# Minibinder variants against a Bacteroidota acyltransferase

Target, an acyltransferase from Bacteroidota: MVNEAKYSTLGKNNKCKFFVSKNAELILGNNIGMSNVVIVATKSIIIGNNIMIGGGVTIVDSDFHSLNPCHWHTDEDEKNMVNSPVIINDNVFIGMDSIILKGVTIGNNVVIAAGSVVSKSIPENQIWGGNPAKFIRNNEIKS

Starting binder: SEENDPKELLHVVIYEEDDPDNPDEADVLLRVDSQGRYILESVTGLEEDELIFRVEDDGRLVLPNDDADLILIEITRIGN

Structure prediction before any mutation:
Amino acid sequence: MVNEAKYSTLGKNNKCKFFVSKNAELILGNNIGMSNVVIVATKSIIIGNNIMIGGGVTIVDSDFHSLNPCHWHTDEDEKNMVNSPVIINDNVFIGMDSIILKGVTIGNNVVIAAGSVVSKSIPENQIWGGNPAKFIRNNEIKS
Amino acid sequence: SEENDPKELLHVVIYEEDDPDNPDEADVLLRVDSQGRYILESVTGLEEDELIFRVEDDGRLVLPNDDADLILIEITRIGN
Repeated sequence: MVNEAKYSTLGKNNKCKFFVSKNAELILGNNIGMSNVVIVATKSIIIGNNIMIGGGVTIVDSDFHSLNPCHWHTDEDEKNMVNSPVIINDNVFIGMDSIILKGVTIGNNVVIAAGSVVSKSIPENQIWGGNPAKFIRNNEIKS
Repeated sequence: SEENDPKELLHVVIYEEDDPDNPDEADVLLRVDSQGRYILESVTGLEEDELIFRVEDDGRLVLPNDDADLILIEITRIGN
């Protein structure tokens, strides 16, 4: 993919599924490569430019449920779930089978290793990985 | 020139929670200009104002939902 693509490809090889709740938004920038990606926007998910997202990645901006069990199976569940925007900035690589969780901002020029669970924001120019994802090293950018 | 810009054909299927058995379908042709911005060339299968999928002047793709409780948008690239 990286060696053959001259421009972005949405849904190449396998479809992408975007779920958008009422009054939510999903915004995709330019030059994005992804296939078999699931994005669930209950509030706001904004993805910038020059992005590579591996297959099997899931991006969500919600817990989908209250974390208080007394709310489950009642009208209070949805009222008490936490939604928090996700922002992915430019020149980001997200390794296959990773999960990006609510409230995360990913800085420019970030690499996320395959199979990661990103629960905290990542400053620009870093490589992170793992579950939960943690800093591995700075990302040296050649321009 | 614009005629030499790359093009991407997407098959878009839109499901609404209240009417899941009657999805809307469209083929959307996007052109990528010399600055890398998406430009909407054509929509087949739906009118442009029926396509929730919007292309902004800066090339961003915006998928809003003003009315339905939940929408699902499936996107597949057609023809390579």

All structures and binding outcomes here are computed predictions, not experimental measurements.

## The pairing strands, 5 and 6

The first variant changes binder arginine 37 to lysine, leucine 61 to proline, aspartate 69 to asparagine and leucine 72 to alanine. It is predicted to be strongly affinity-reducing, so the starting design remains the parent, the best design so far. The variant cannot be placed reliably on the target. Leu61 normally pairs its backbone with target Leu28, and proline's missing amide hydrogen may disrupt this, though the substitution is not isolated.

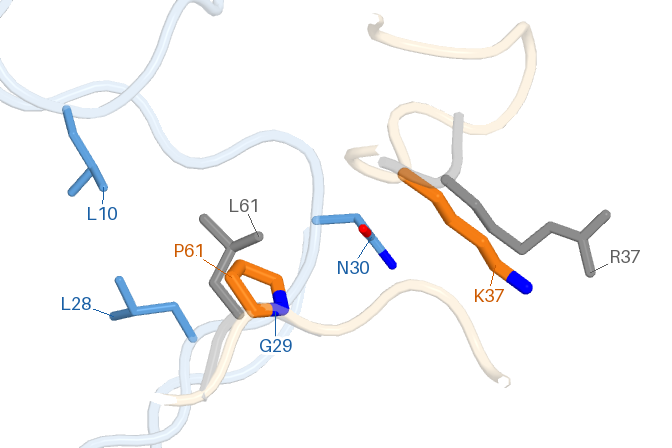
Leucine 61 to proline and arginine 37 to lysine near target Leu28 and Asn30, with old side chains gray, new ones orange and target residues blue. Here and below, any dashes link polar atoms that lie close in one sampled model; the text follows the consensus of the predictions, so the two can differ.

Changing glutamate 8 to proline, leucine 70 to proline, leucine 72 to arginine and arginine 77 to glutamine gives a variant expected to bind worse. Pro8 loses a hydrogen bond to target Leu10, while Pro70 and Arg72 lose packing against target Val20 and Lys17, respectively. New hydrogen bonds from Gln77 to target Leu10 apparently do not compensate.

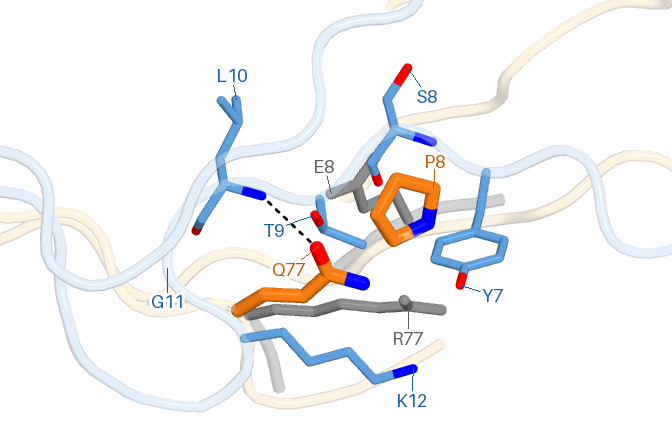
Arginine 77 to glutamine and glutamate 8 to proline, beside target Tyr7 through Lys12.

With tyrosine 38 to tryptophan, isoleucine 71 to phenylalanine, isoleucine 73 to phenylalanine and isoleucine 75 to leucine, predicted binding improves, and this variant becomes the parent. Strand 6 keeps its backbone pairing, and Phe73 adds packing against target Phe18 and Val20. Trp38 trades contacts with target Ser8 and Asn30 for a hydrogen bond to the Gly29 backbone. Better hydrophobic coverage by Phe73 is plausible, but the four effects cannot be separated.

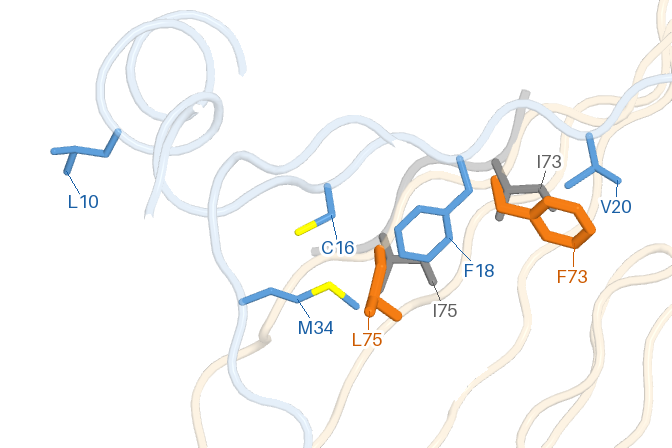
Isoleucine 75 to leucine and isoleucine 73 to phenylalanine, with target Cys16, Phe18 and Val20.

Next come leucine 61 to alanine and leucine 72 to alanine. Predicted affinity falls sharply. Ala61 keeps its backbone bond to target Leu28 but no longer packs against it, while Ala72 still touches target Phe19. Binder Trp38 and Asn65 also lose hydrogen bonds. Backbone pairing seems to need support from larger hydrophobic side chains.

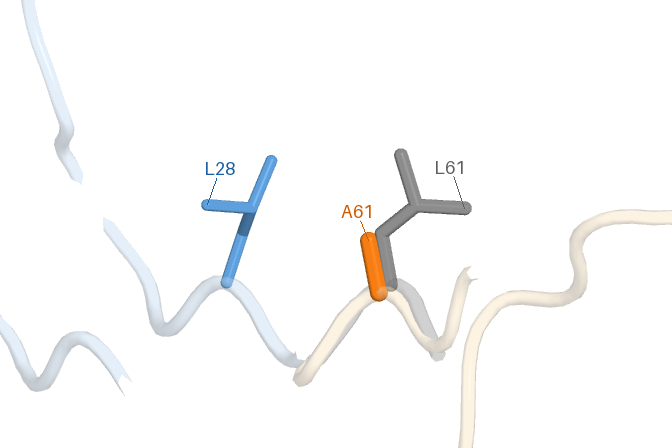
Leucine 61 to alanine, beside target Leu28.

## Around the turn into strand 5

Substituting aspartate 58 to leucine and arginine 60 to serine is computed to reduce affinity greatly. In the parent, the Asp58 backbone bonds to target Asn30, and Arg60 lies against target Ile27. The variant yields no dependable complex, so the fate of these contacts is unknown.

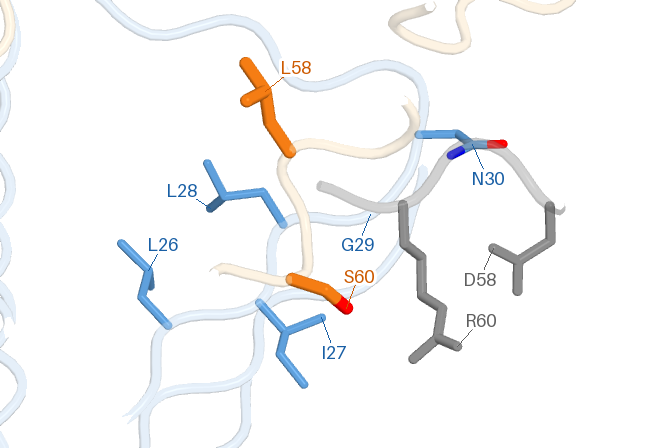
Arginine 60 to serine and aspartate 58 to leucine, overlaid on the parent's pose near target Ile27 and Asn30.

The variant with arginine 60 to leucine, leucine 70 to methionine and arginine 77 to lysine is expected to bind far worse. Leu60 takes over target Leu28 from Leu61, and binder Asp57 replaces Asp58 at target Asn30. Strand 5 appears to slip by one residue, perhaps because the new leucine competes for its neighbor's place.

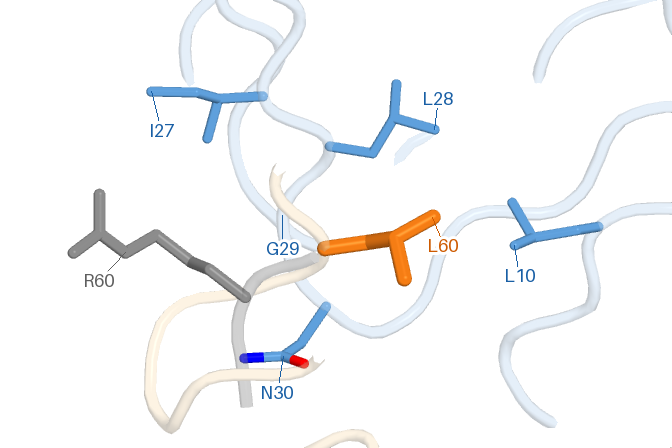
Arginine 60 to leucine, with target Ile27, Leu28 and Asn30.

With arginine 37 to valine and aspartate 58 to leucine, predicted binding deteriorates severely. Both original residues contact target Asn30, and the variant has no trustworthy placement. Nonpolar side chains may suit this polar neighborhood poorly.

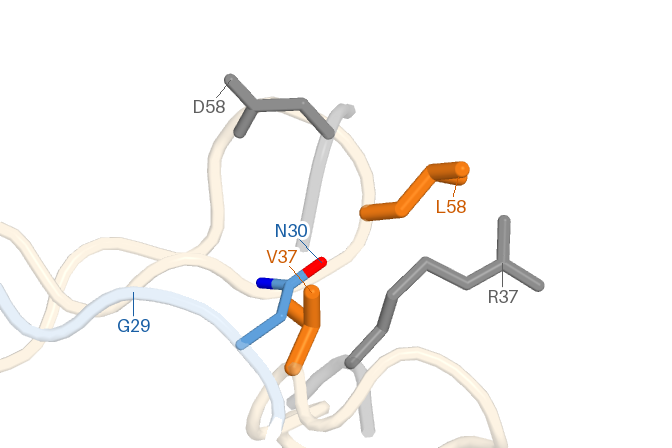
Aspartate 58 to leucine and arginine 37 to valine, overlaid on the parent's pose near target Gly29 and Asn30.

Another variant combines aspartate 58 to glutamate with leucine 70 to tyrosine. Predicted affinity drops steeply, and the binding mode is uncertain. Glutamate preserves the charge, so its extra length may disturb the turn, or tyrosine may fit badly where Leu70 meets target Phe19 and Val20.

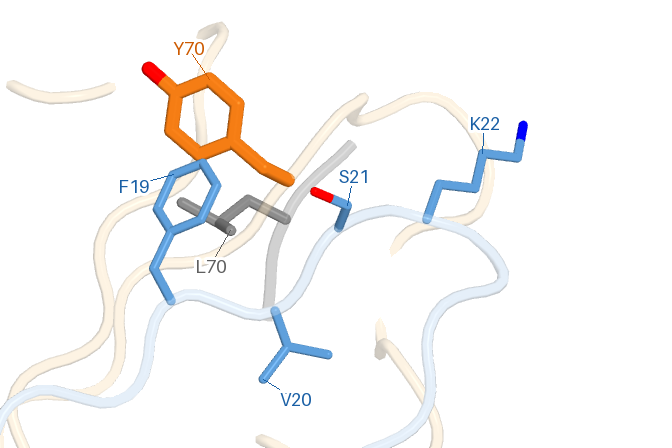
Leucine 70 to tyrosine, beside target Phe19 through Lys22.

## Both ends of strand 5 and the adjoining loops

Together, glutamate 8 to tyrosine, aspartate 66 to glutamate and aspartate 69 to proline are predicted to enhance affinity, and all carry forward. Tyr8 has no stable target contact, Glu66 only grazes target Lys22 and Asn23, and Pro69 retains the backbone bond to Lys22. Binder Leu70 loses target Val20. The contacts do not explain the gain, although proline may stiffen the loop usefully.

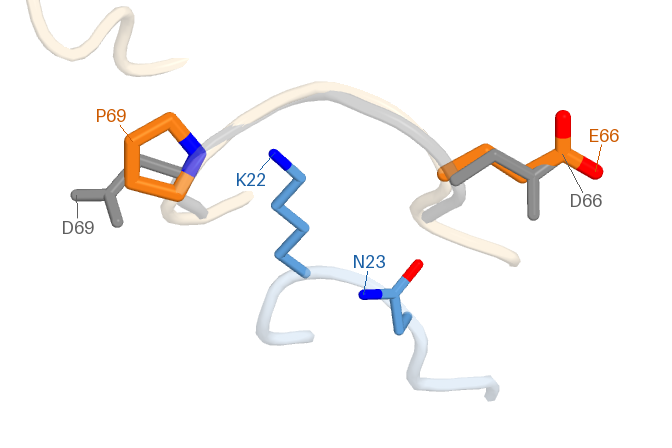
Aspartate 69 to proline and aspartate 66 to glutamate, near target Lys22 and Asn23.

Changing arginine 37 to asparagine and glycine 59 to glutamine is expected to make binding much worse. Both positions previously only brush target Asn30, and Asn37 now hydrogen-bonds to it, so the contacts leave the loss unexplained. The turn may depend on glycine's backbone freedom.

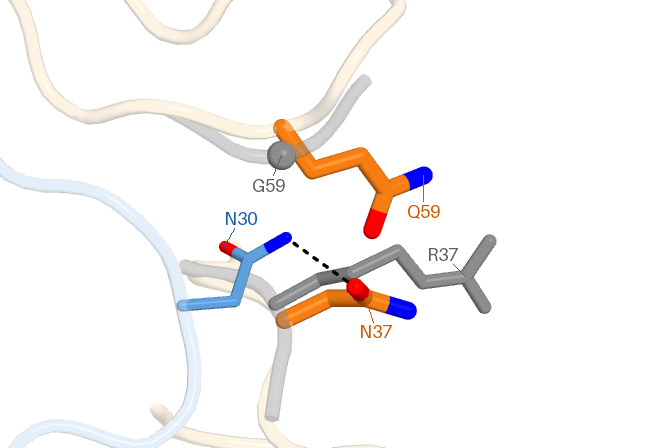
Arginine 37 to asparagine and glycine 59 to glutamine, beside target Asn30.

With proline 64 to valine and phenylalanine 71 back to isoleucine, modelled binding improves, giving a new parent. Val64 rests against target Glu25, which proline only skims, and binder Leu72 regains target Lys17. Position 71 keeps its backbone bond to target Val20. Both new residues are beta-branched and favor strands, so either could contribute.

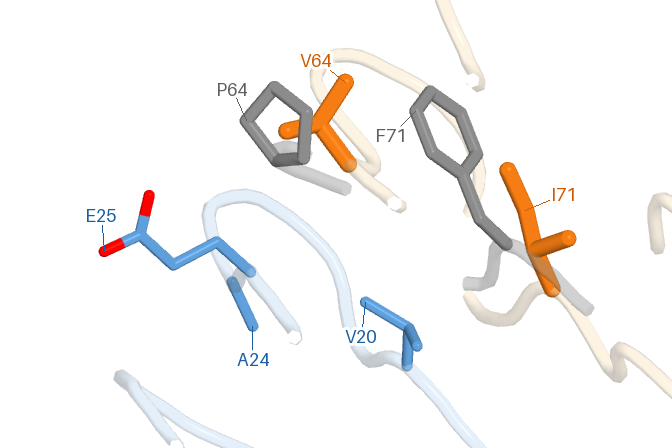
Phenylalanine 71 to isoleucine and proline 64 to valine, with target Val20, Ala24 and Glu25.

## Side chains along strand 6

The next substitutions are aspartate 67 to leucine and leucine 72 to valine. Predicted affinity is about the same, and the parent stays. Position 67 loses a marginal contact with target Lys22. Val72 gives up target Lys17 but keeps Phe19, suggesting that the lysine contact is dispensable.

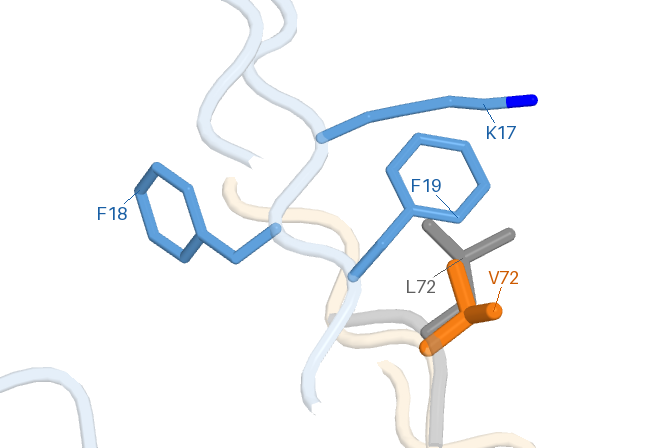
Leucine 72 to valine, beside target Lys17, Phe18 and Phe19.

The combination of glutamate 25 to lysine, glycine 59 to glutamate and leucine 70 to glutamate is computed to be affinity-reducing. Binder position 25 makes no lasting contact, and the Glu59 backbone gains a bond to target Asn30. Glu70 still lies against target Phe19. Placing a charge on that ring, or losing the glycine, may be the cost.

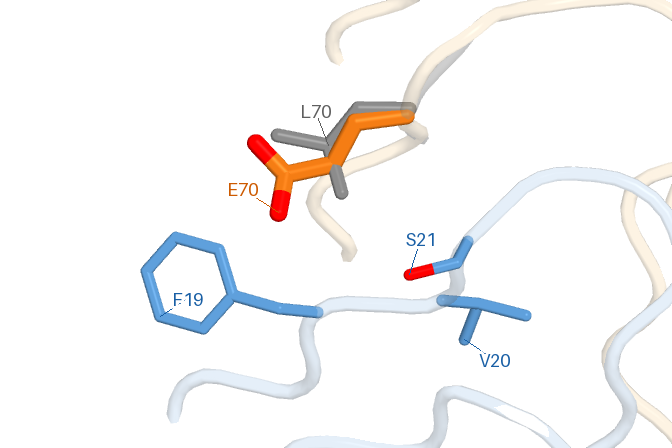
Leucine 70 to glutamate, beside target Phe19, Val20 and Ser21.

A variant with valine 64 to asparagine, isoleucine 71 to arginine, glutamate 74 to methionine and leucine 75 to methionine is expected to bind worse. Backbone pairing at 71 and 75 survives, but binder positions 64, 72 and 74 lose packing against target Glu25, Lys17 and Lys15, respectively. Looser side-chain contact may account for the decline.

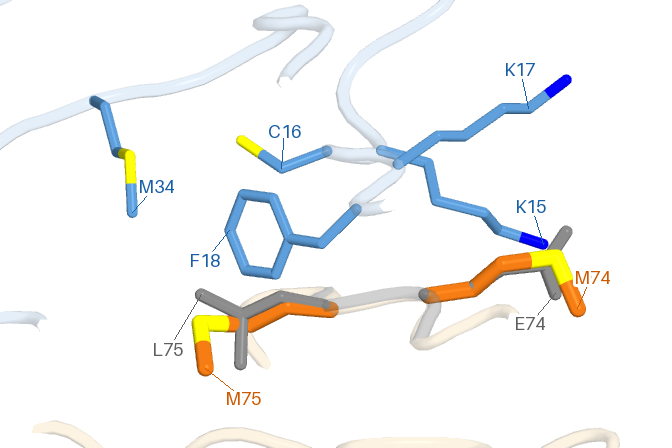
Leucine 75 to methionine and glutamate 74 to methionine, with target Lys15 through Phe18 and Met34.

## The periphery and the middle of strand 5

With asparagine 4 to aspartate, leucine 40 to proline, glutamate 41 to valine and glycine 79 to alanine, predicted binding is essentially unchanged, and the parent is retained. None of these positions engages the target steadily before or after, which probably explains the tolerance.

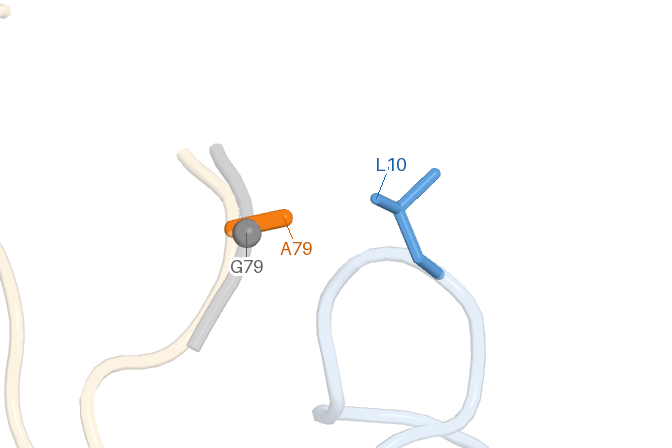
Glycine 79 to alanine, with target Leu10.

Another set comprises histidine 11 to glutamine, leucine 63 to tyrosine and leucine 70 to tyrosine. Predicted affinity worsens greatly. Leu63 packs against both target Phe18 and Leu26, whereas Tyr63 keeps only Leu26, perhaps because its larger, hydroxyl-bearing ring fits poorly. Tyr70 stays on target Phe19 and Gln11 grazes target Lys15; either may also contribute.

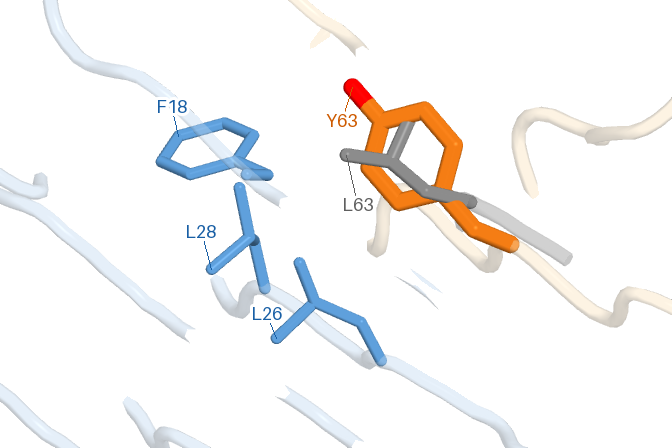
Leucine 63 to tyrosine, with target Phe18, Leu26 and Leu28.

Changing asparagine 4 to aspartate, threonine 44 to valine and valine 55 to threonine is predicted to be affinity-neutral, and the substitutions are not kept. Neither the old nor the new residues, in a loop and strands 3 and 4, touch the target consistently.

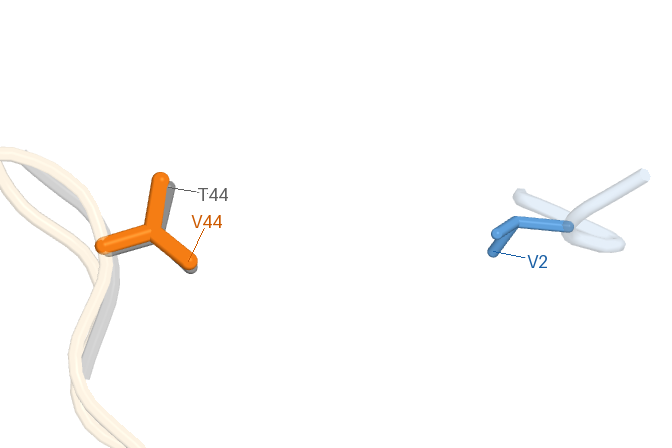
Threonine 44 to valine, with target Val2.

## The whole interface

The best design is predicted to bind far better than the start, with a confidently modelled interface. It carries Tyr8, Trp38, Val64, Glu66, Pro69, Phe73 and Leu75.

Final binder: SEENDPKYLLHVVIYEEDDPDNPDEADVLLRVDSQGRWILESVTGLEEDELIFRVEDDGRLVLVNEDAPLILFELTRIGN

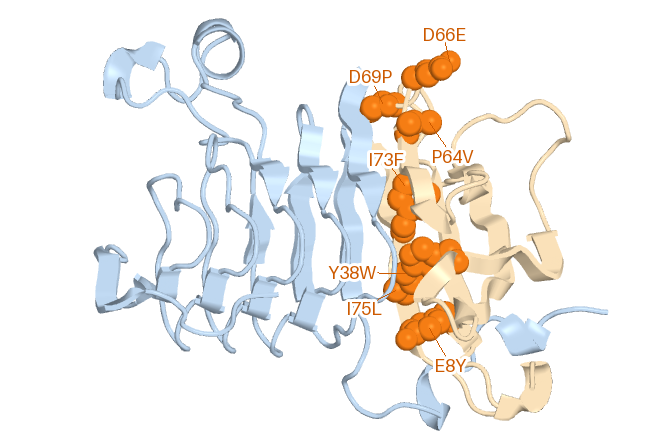
The final complex, with the target pale blue, the binder pale orange and side chains that differ from the start as orange spheres.

The predictions favor backbone pairing along two binder strands: positions 61 and 63 with target Leu28 and Leu26, and positions 71, 73 and 75 with target Val20, Phe18 and Cys16. Between them, the amide side chain of binder Asn65 bonds to the target backbone at Val20 and Ser21.

They also favor hydrophobic packing around this pairing: leucines at binder 61 and 63, Phe73 and Leu75 against target Phe18, and Leu70 with leucine or valine at 72 against target Phe19. Binder Trp38, Val64 and Pro69 belong to favorable combinations, though none is tested alone.

Near target Ile27 and Asn30, the predictions favor keeping binder Arg37, Asp58, Gly59 and Arg60. With the caveat that every variant mixes substitutions, they argue against altering that region, placing proline or alanine at 61, putting tyrosine at 63, or replacing Leu70.